Side-chain swaps in a minibinder for a BlaI/MecI/CopY regulator

The target is a BlaI/MecI/CopY family transcriptional regulator from a Bryobacteraceae bacterium.

Target sequence: MRTFPLEIPPRLELECLKVLWRLESATVKQVQEFLNKDRRLAYTTIMTVLERLVRRGLVARRKQGRSFVYMPVVDRNALRRVAVSQLLEDFFDGSVSDLIRFLDFTEPGTRLSQPAQRRETEATSSFVETIEPGRLEPELL

Starting minibinder: MKEKIEQLKKEFKEKKKYNDSIEDNMTEEQEEEYDKVDDQAYEIFEELMEYYEDNEEELFDFILQ

Here is the predicted structure of the unmutated complex.
């Protein structure tokens, strides 16, 4: 069944898979109830999506009485690795260091709020910056 | 027996198609109808499962079409 490389499933399939990781196992109704806190999804839509995940080999199905219980087979970290690899390829030329610099908010004007706008690890004057060669807080204007 | 199964399959797809067509921007009245139609589709699926008890993968193959 898994004869193809692991791929990130489409958005709704991924949403259902995330519910299964959280619940560890669930019926269609349980997944529907979880997702319908914020949206309105038909039972039959959720059933179709869960069956697609079974077909992809990411989820297993087990009969329990008159209903089916679904549980994730794929490790969440396996999908994380695929997603990060694709992100690196698409936007960072495969460079982990470039991604790390971006997440670290190294541009002075674009650093997101670390408490360092109120932190004293920042160099705030020339002599302090000489003593504390830390990273400046991002200042977005 | 075959005719009943094919009728149920047809009805299931019709109800699924109807709910797919209205699920965006539903009025309050359409929300009630949406739930009713989804319940009807589920009941049809339960009946189909009785016919497919030993061959459930075939039923799921149909669902995915």
């Amino acid at each position: 069944m898994r004869t193809f490389p692991l791929e990130i499933p489409p958005r709704l399939e991924l949403e259902c898979l995330k519910v299964l990781w959280r619940l560890e196992s669930a019926t269609v109704k349980q997944v529907q109830e979880f997702l319908n806190k914020d949206r309105r999804l038909a039972y039959t839509t959720i059933m179709t999506v869960l069956e697609r995940l079974v077909r992809r080999g990411l989820v297993a199905r087990r009969k329990q009485g008159r209903s089916f219980v679904y549980m994730p087979v794929v490790d969440r970290n396996a999908l994380r690795r695929v997603a990060v690899s694709q992100l690196l390829e698409d936007f960072f030329d495969g460079s982990v260091s470039d991604l790390i610099r971006f997440l670290d908010f190294t541009e002075p004007g674009t650093r997101l709020s670390q408490p360092a706008q109120r932190r004293e690890t920042e160099a705030t004057s020339s002599f302090v910056e000489t003593i504390e060669p830390g990273r400046l807080e991002p200042e977005l204007l | 027996m075959k005719e009943k199964i094919e009728q149920l399959k047809k009805e299931f797809k019709e109800k699924k198609k109807y709910n797919d067509s209205i699920e965006d921007n539903m009025t309050e009245e359409q929300e009630e109808e949406y739930d009713k139609v989804d319940d009807q589709a589920y009941e049809i699926f339960e009946e189909l499962m009785e016919y497919y008890e030993d061959n459930e993968e075939e039923l799921f193959d149909f669902i995915l079409q």

All structures here are computed, and every outcome comes from comparing predicted interfaces rather than from measurement.

Should the binder carry isoleucine in place of Phe45, its predicted affinity falls. Both side chains rest on target Met47 from the binder's second helix, but binder Phe12 loses touch with that methionine and binder Lys16 loses its hydrogen bond to target Thr45. The larger ring may help seat the surrounding interface. The starting design remains the baseline.

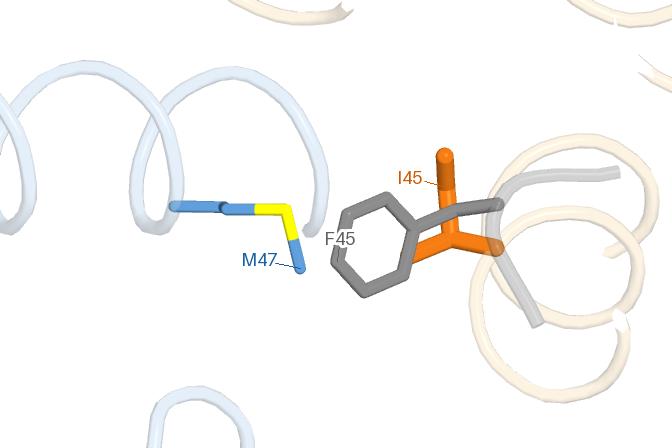
Isoleucine (orange) in place of Phe45 (gray), with target Met47 in blue. In every panel, a dashed line is a polar contact in that particular model; the description keeps to bonds found in a majority of the models.

Following swaps to leucine in place of Glu31 and asparagine in place of Met49, both in the second helix, predicted binding improves. Position 31 still lies against target Arg40. Asn49 keeps methionine's contact with target Phe68 and adds a hydrogen bond to the backbone of target Arg66, a natural partner for an amide. Either swap could be responsible, and both enter the baseline.

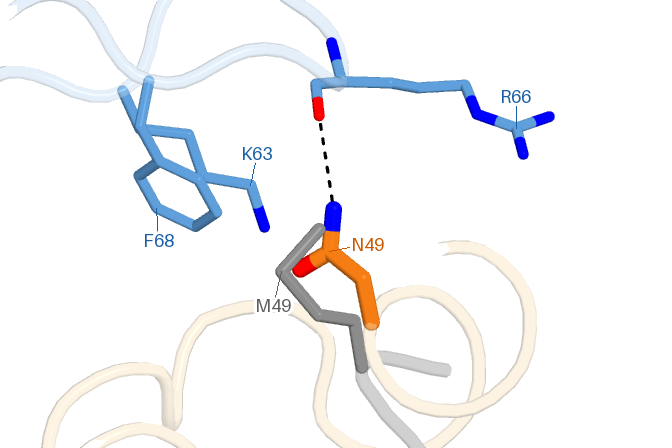
Asparagine in place of Met49, with target Lys63, Arg66 and Phe68.

In the variant with leucine in place of Glu56, the modelled interaction is much weaker. This loop glutamate touches target Phe68, seemingly a good neighbor for leucine, yet the variant cannot be placed reliably. The loop may need a polar residue here.

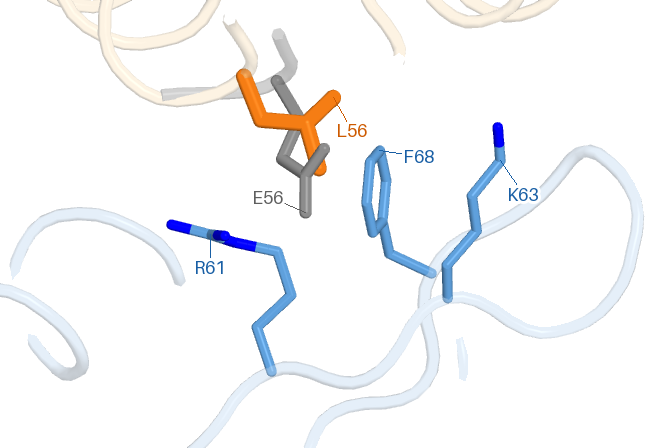
Leucine in place of Glu56, with target Arg61, Lys63 and Phe68.

Should the binder carry phenylalanine in place of Asp38, expected affinity drops sharply. From the second helix, the aspartate nestles against target Ala42 and Tyr43, hydrogen bonding to the latter's backbone and to target Gln32. A bulky ring cannot make those bonds, which may be why no dependable complex emerges.

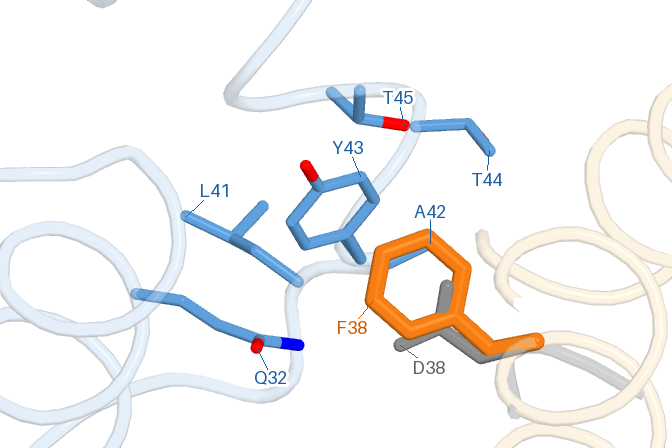
Phenylalanine in place of Asp38, overlaid on the earlier pose, with target Gln32, Ala42 and Tyr43.

Following a swap to proline in place of Asn49, predicted binding is far worse, and the binder's position becomes uncertain. Proline lacks the amide that reaches the backbone of target Arg66, and it probably distorts the second helix too.

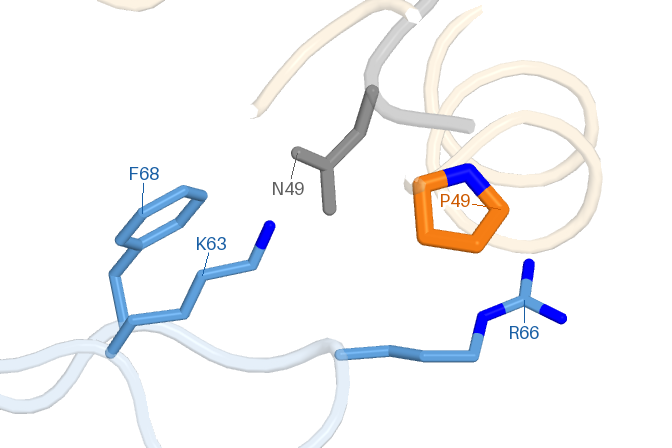
Proline in place of Asn49, overlaid on the earlier pose, with target Lys63, Arg66 and Phe68.

In the variant with aspartate in place of Glu57 and tyrosine in place of Phe60, the computed interaction weakens greatly. In the baseline's third helix, Glu57 forms a salt bridge with target Arg61, while Phe60 lies against target Met47, Glu51, Arg61 and Phe68. A shorter acid or a longer aromatic might fit poorly, but there is no trustworthy structure, and neither swap can be singled out.

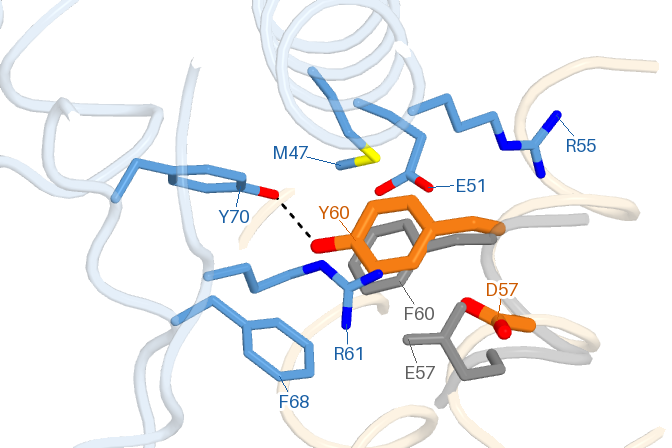
Tyrosine in place of Phe60 and aspartate in place of Glu57, with target Met47, Glu51, Arg61 and Phe68.

Should the binder carry glutamine in place of Phe60, its predicted affinity rises substantially. Glutamine trades most of the ring's contacts for hydrogen bonds to target Glu51 and Arg55. An amide both donates and accepts, which likely suits this oppositely charged pair. Elsewhere, binder Glu46 gains a hydrogen bond to target Ser67 and the backbone of binder Asn49 gains one to target Lys63, while binder Glu57 loses its salt bridge. This variant becomes the baseline.

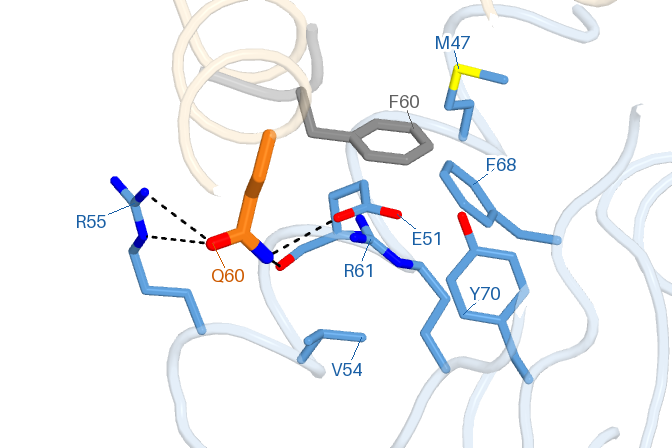
Glutamine in place of Phe60, with target Met47, Glu51, Arg55 and Phe68.

Following a swap to leucine in place of Phe12, in the first helix, the target is expected to be bound less well. Phenylalanine leans on target Thr44, whereas leucine meets target Met47. The binder's distant loop residues Tyr52 and Asp54 also release target Lys63, suggesting that the smaller side chain shifts how the binder sits.

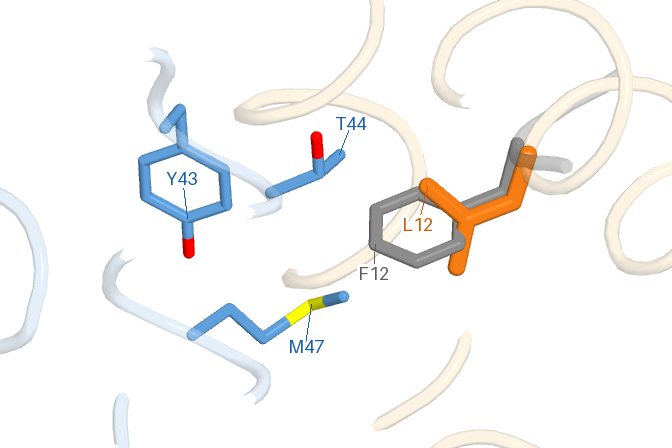
Leucine in place of Phe12, with target Tyr43, Thr44 and Met47.

In the variant with isoleucine in place of Asp38 and glutamine in place of Glu50, the modelled interaction is far weaker, with no convincing docked arrangement. Isoleucine cannot reproduce the hydrogen bonds to target Gln32 and Tyr43, and neutral glutamine cannot keep the second helix's salt bridge to target Arg66. Either loss could matter.

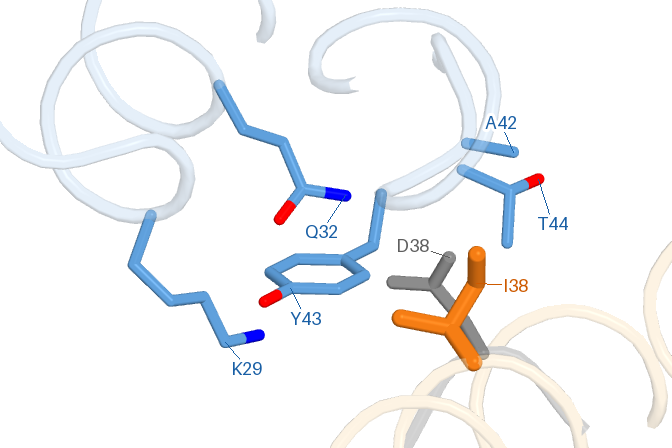
Isoleucine in place of Asp38, overlaid on the earlier pose, with target Gln32, Ala42 and Tyr43.

Should the binder carry glutamine in place of both Asp38 and Asp54, predicted affinity falls steeply and its placement is unresolved. In the baseline's loop, Asp54 touches target Arg62 and Lys63 and bonds to the lysine's backbone. Glutamine is polar but longer and uncharged, so polarity alone seems insufficient at one or both sites.

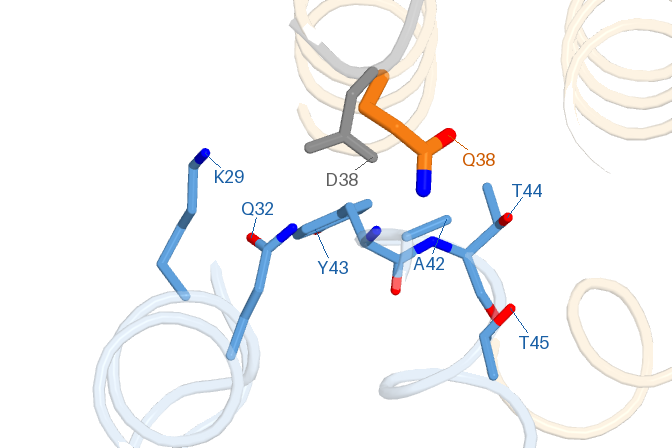
Glutamine in place of Asp38, overlaid on the earlier pose, with target Lys29, Gln32 and Tyr43.

Following a swap to proline in place of Glu56, computed binding is far worse than the baseline's. Both residues only graze the target, but binder Tyr52 and Asp54 lose their hydrogen bonds to target Lys63. Gains elsewhere, including a bond from binder Asp20 to target Thr45, do not compensate. Together with the leucine result, this suggests that Glu56 supports the loop's shape.

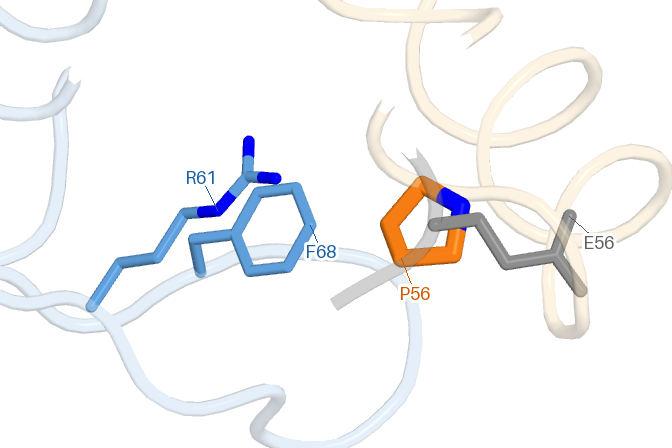
Proline in place of Glu56, with target Arg61 and Phe68.

In the variant with glutamine in place of Glu46, the predicted interaction is essentially preserved. This second-helix position still rests against target Arg66 but gives up its hydrogen bond to target Ser67, so neither that bond nor the charge looks essential. The baseline keeps Glu46.

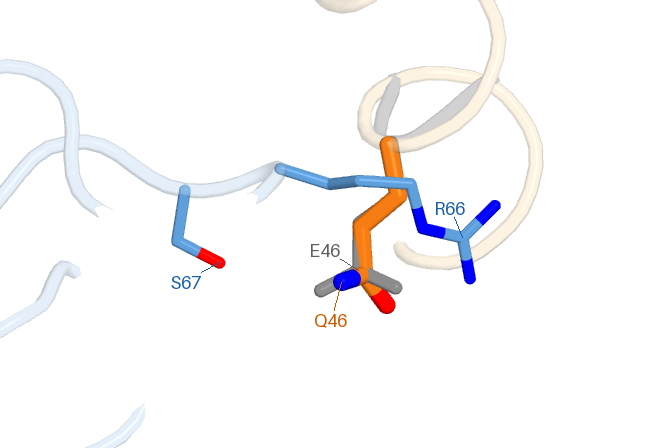
Glutamine in place of Glu46, with target Arg66 and Ser67.

Should the binder carry its original glutamate in place of Leu31, expected affinity holds about steady. Both residues contact target Arg40, and the glutamate's backbone adds a hydrogen bond to it, while binder Tyr34 loses contacts with target Arg40 and Ala42. This reversal points to Asn49 as the likelier source of the earlier paired gain. Leu31 stays.

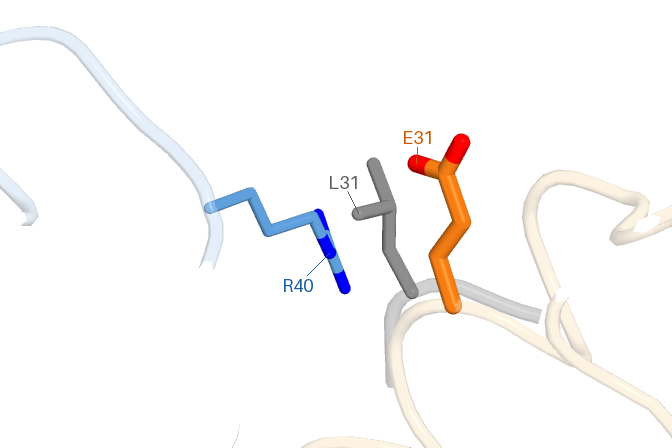
Glutamate in place of Leu31, with target Arg40.

Following swaps to glutamate in place of Asn55 and alanine in place of Ile63, predicted binding is much poorer, with no reliable pose. Asn55, in the loop, only brushes target Arg61, whereas Ile63, in the third helix, presses on target Met47 and Glu51. Lost hydrophobic bulk is a plausible cause, though the loop's new charge could also contribute.

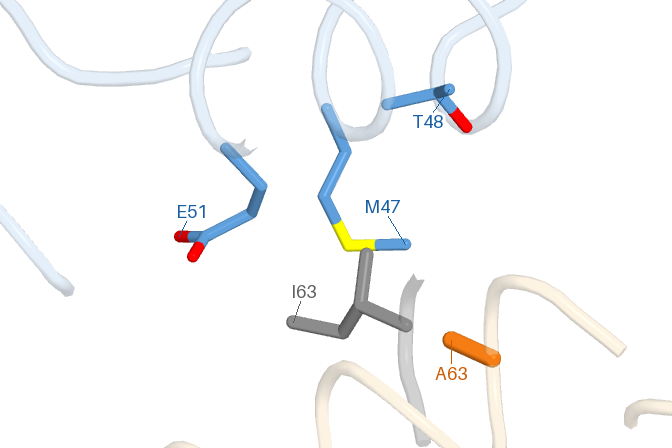
Alanine in place of Ile63, with target Met47, Thr48 and Glu51.

In the variant with glutamate in place of Asp35 and alanine in place of Glu46, the modelled interaction is about unchanged. Position 35, in the second helix, loses its salt bridge to target Arg40, while alanine still touches target Arg66. Surface salt bridges often contribute little because water competes for the charges, which may apply here. Neither swap is kept.

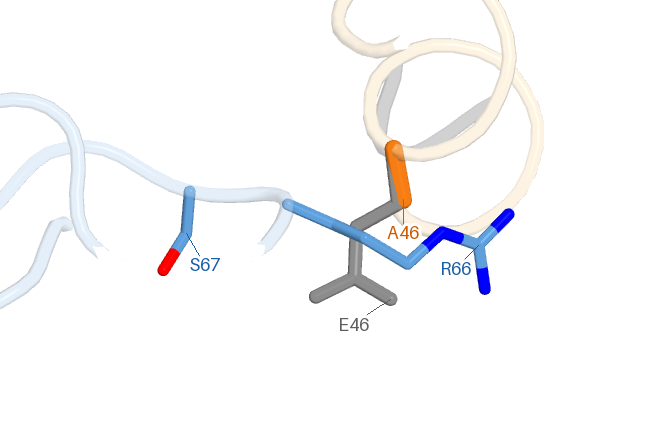
Alanine in place of Glu46, with target Arg66 and Ser67.

Should the binder carry proline in place of Met1, predicted affinity drops heavily and no clear binding mode remains. This terminal methionine has no consistent contact with the target, so the contacts do not explain the result.

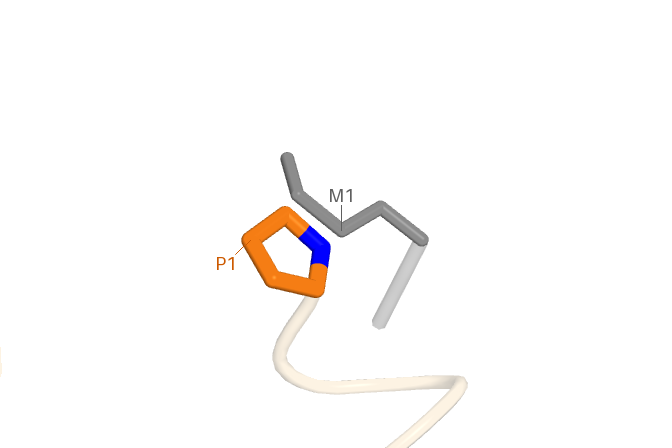
Proline in place of Met1, overlaid on the earlier pose, with no target residue close enough to draw.

The best design overall carries Leu31, Asn49 and Gln60, and is predicted to bind far better than the start, with a confidently modelled interface.

Final sequence: MKEKIEQLKKEFKEKKKYNDSIEDNMTEEQLEEYDKVDDQAYEIFEELNEYYEDNEEELQDFILQ

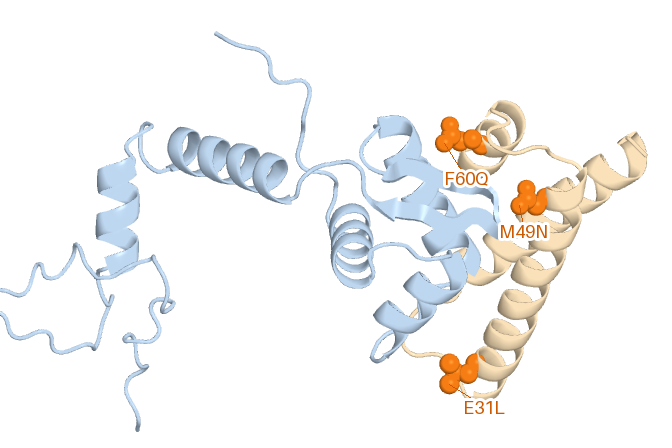
The final complex, with the target pale blue, the binder pale orange and the changed side chains as orange spheres.

For this target, the predictions favor well-placed hydrogen bonds: binder Gln60 against target Glu51 and Arg55, binder Asp38 at target Gln32 and the Tyr43 backbone, and probably binder Asn49 at the backbone of target Arg66. They also favor aromatic bulk, with binder Phe12 on target Thr44 and binder Phe45 on target Met47 and Phe68. The binder's hydrophobic Ile63 and acidic Glu50 and Asp54 seem worth keeping, although each is changed only alongside another swap.

Binder positions 31, 35 and 46 appear tolerant of the swaps tried. The predictions argue against hydrophobic replacements for Asp38 or Glu56, smaller aliphatic side chains at 12 or 45, proline at 1, 49 or 56, and swaps that pull the binder's loop off target Lys63.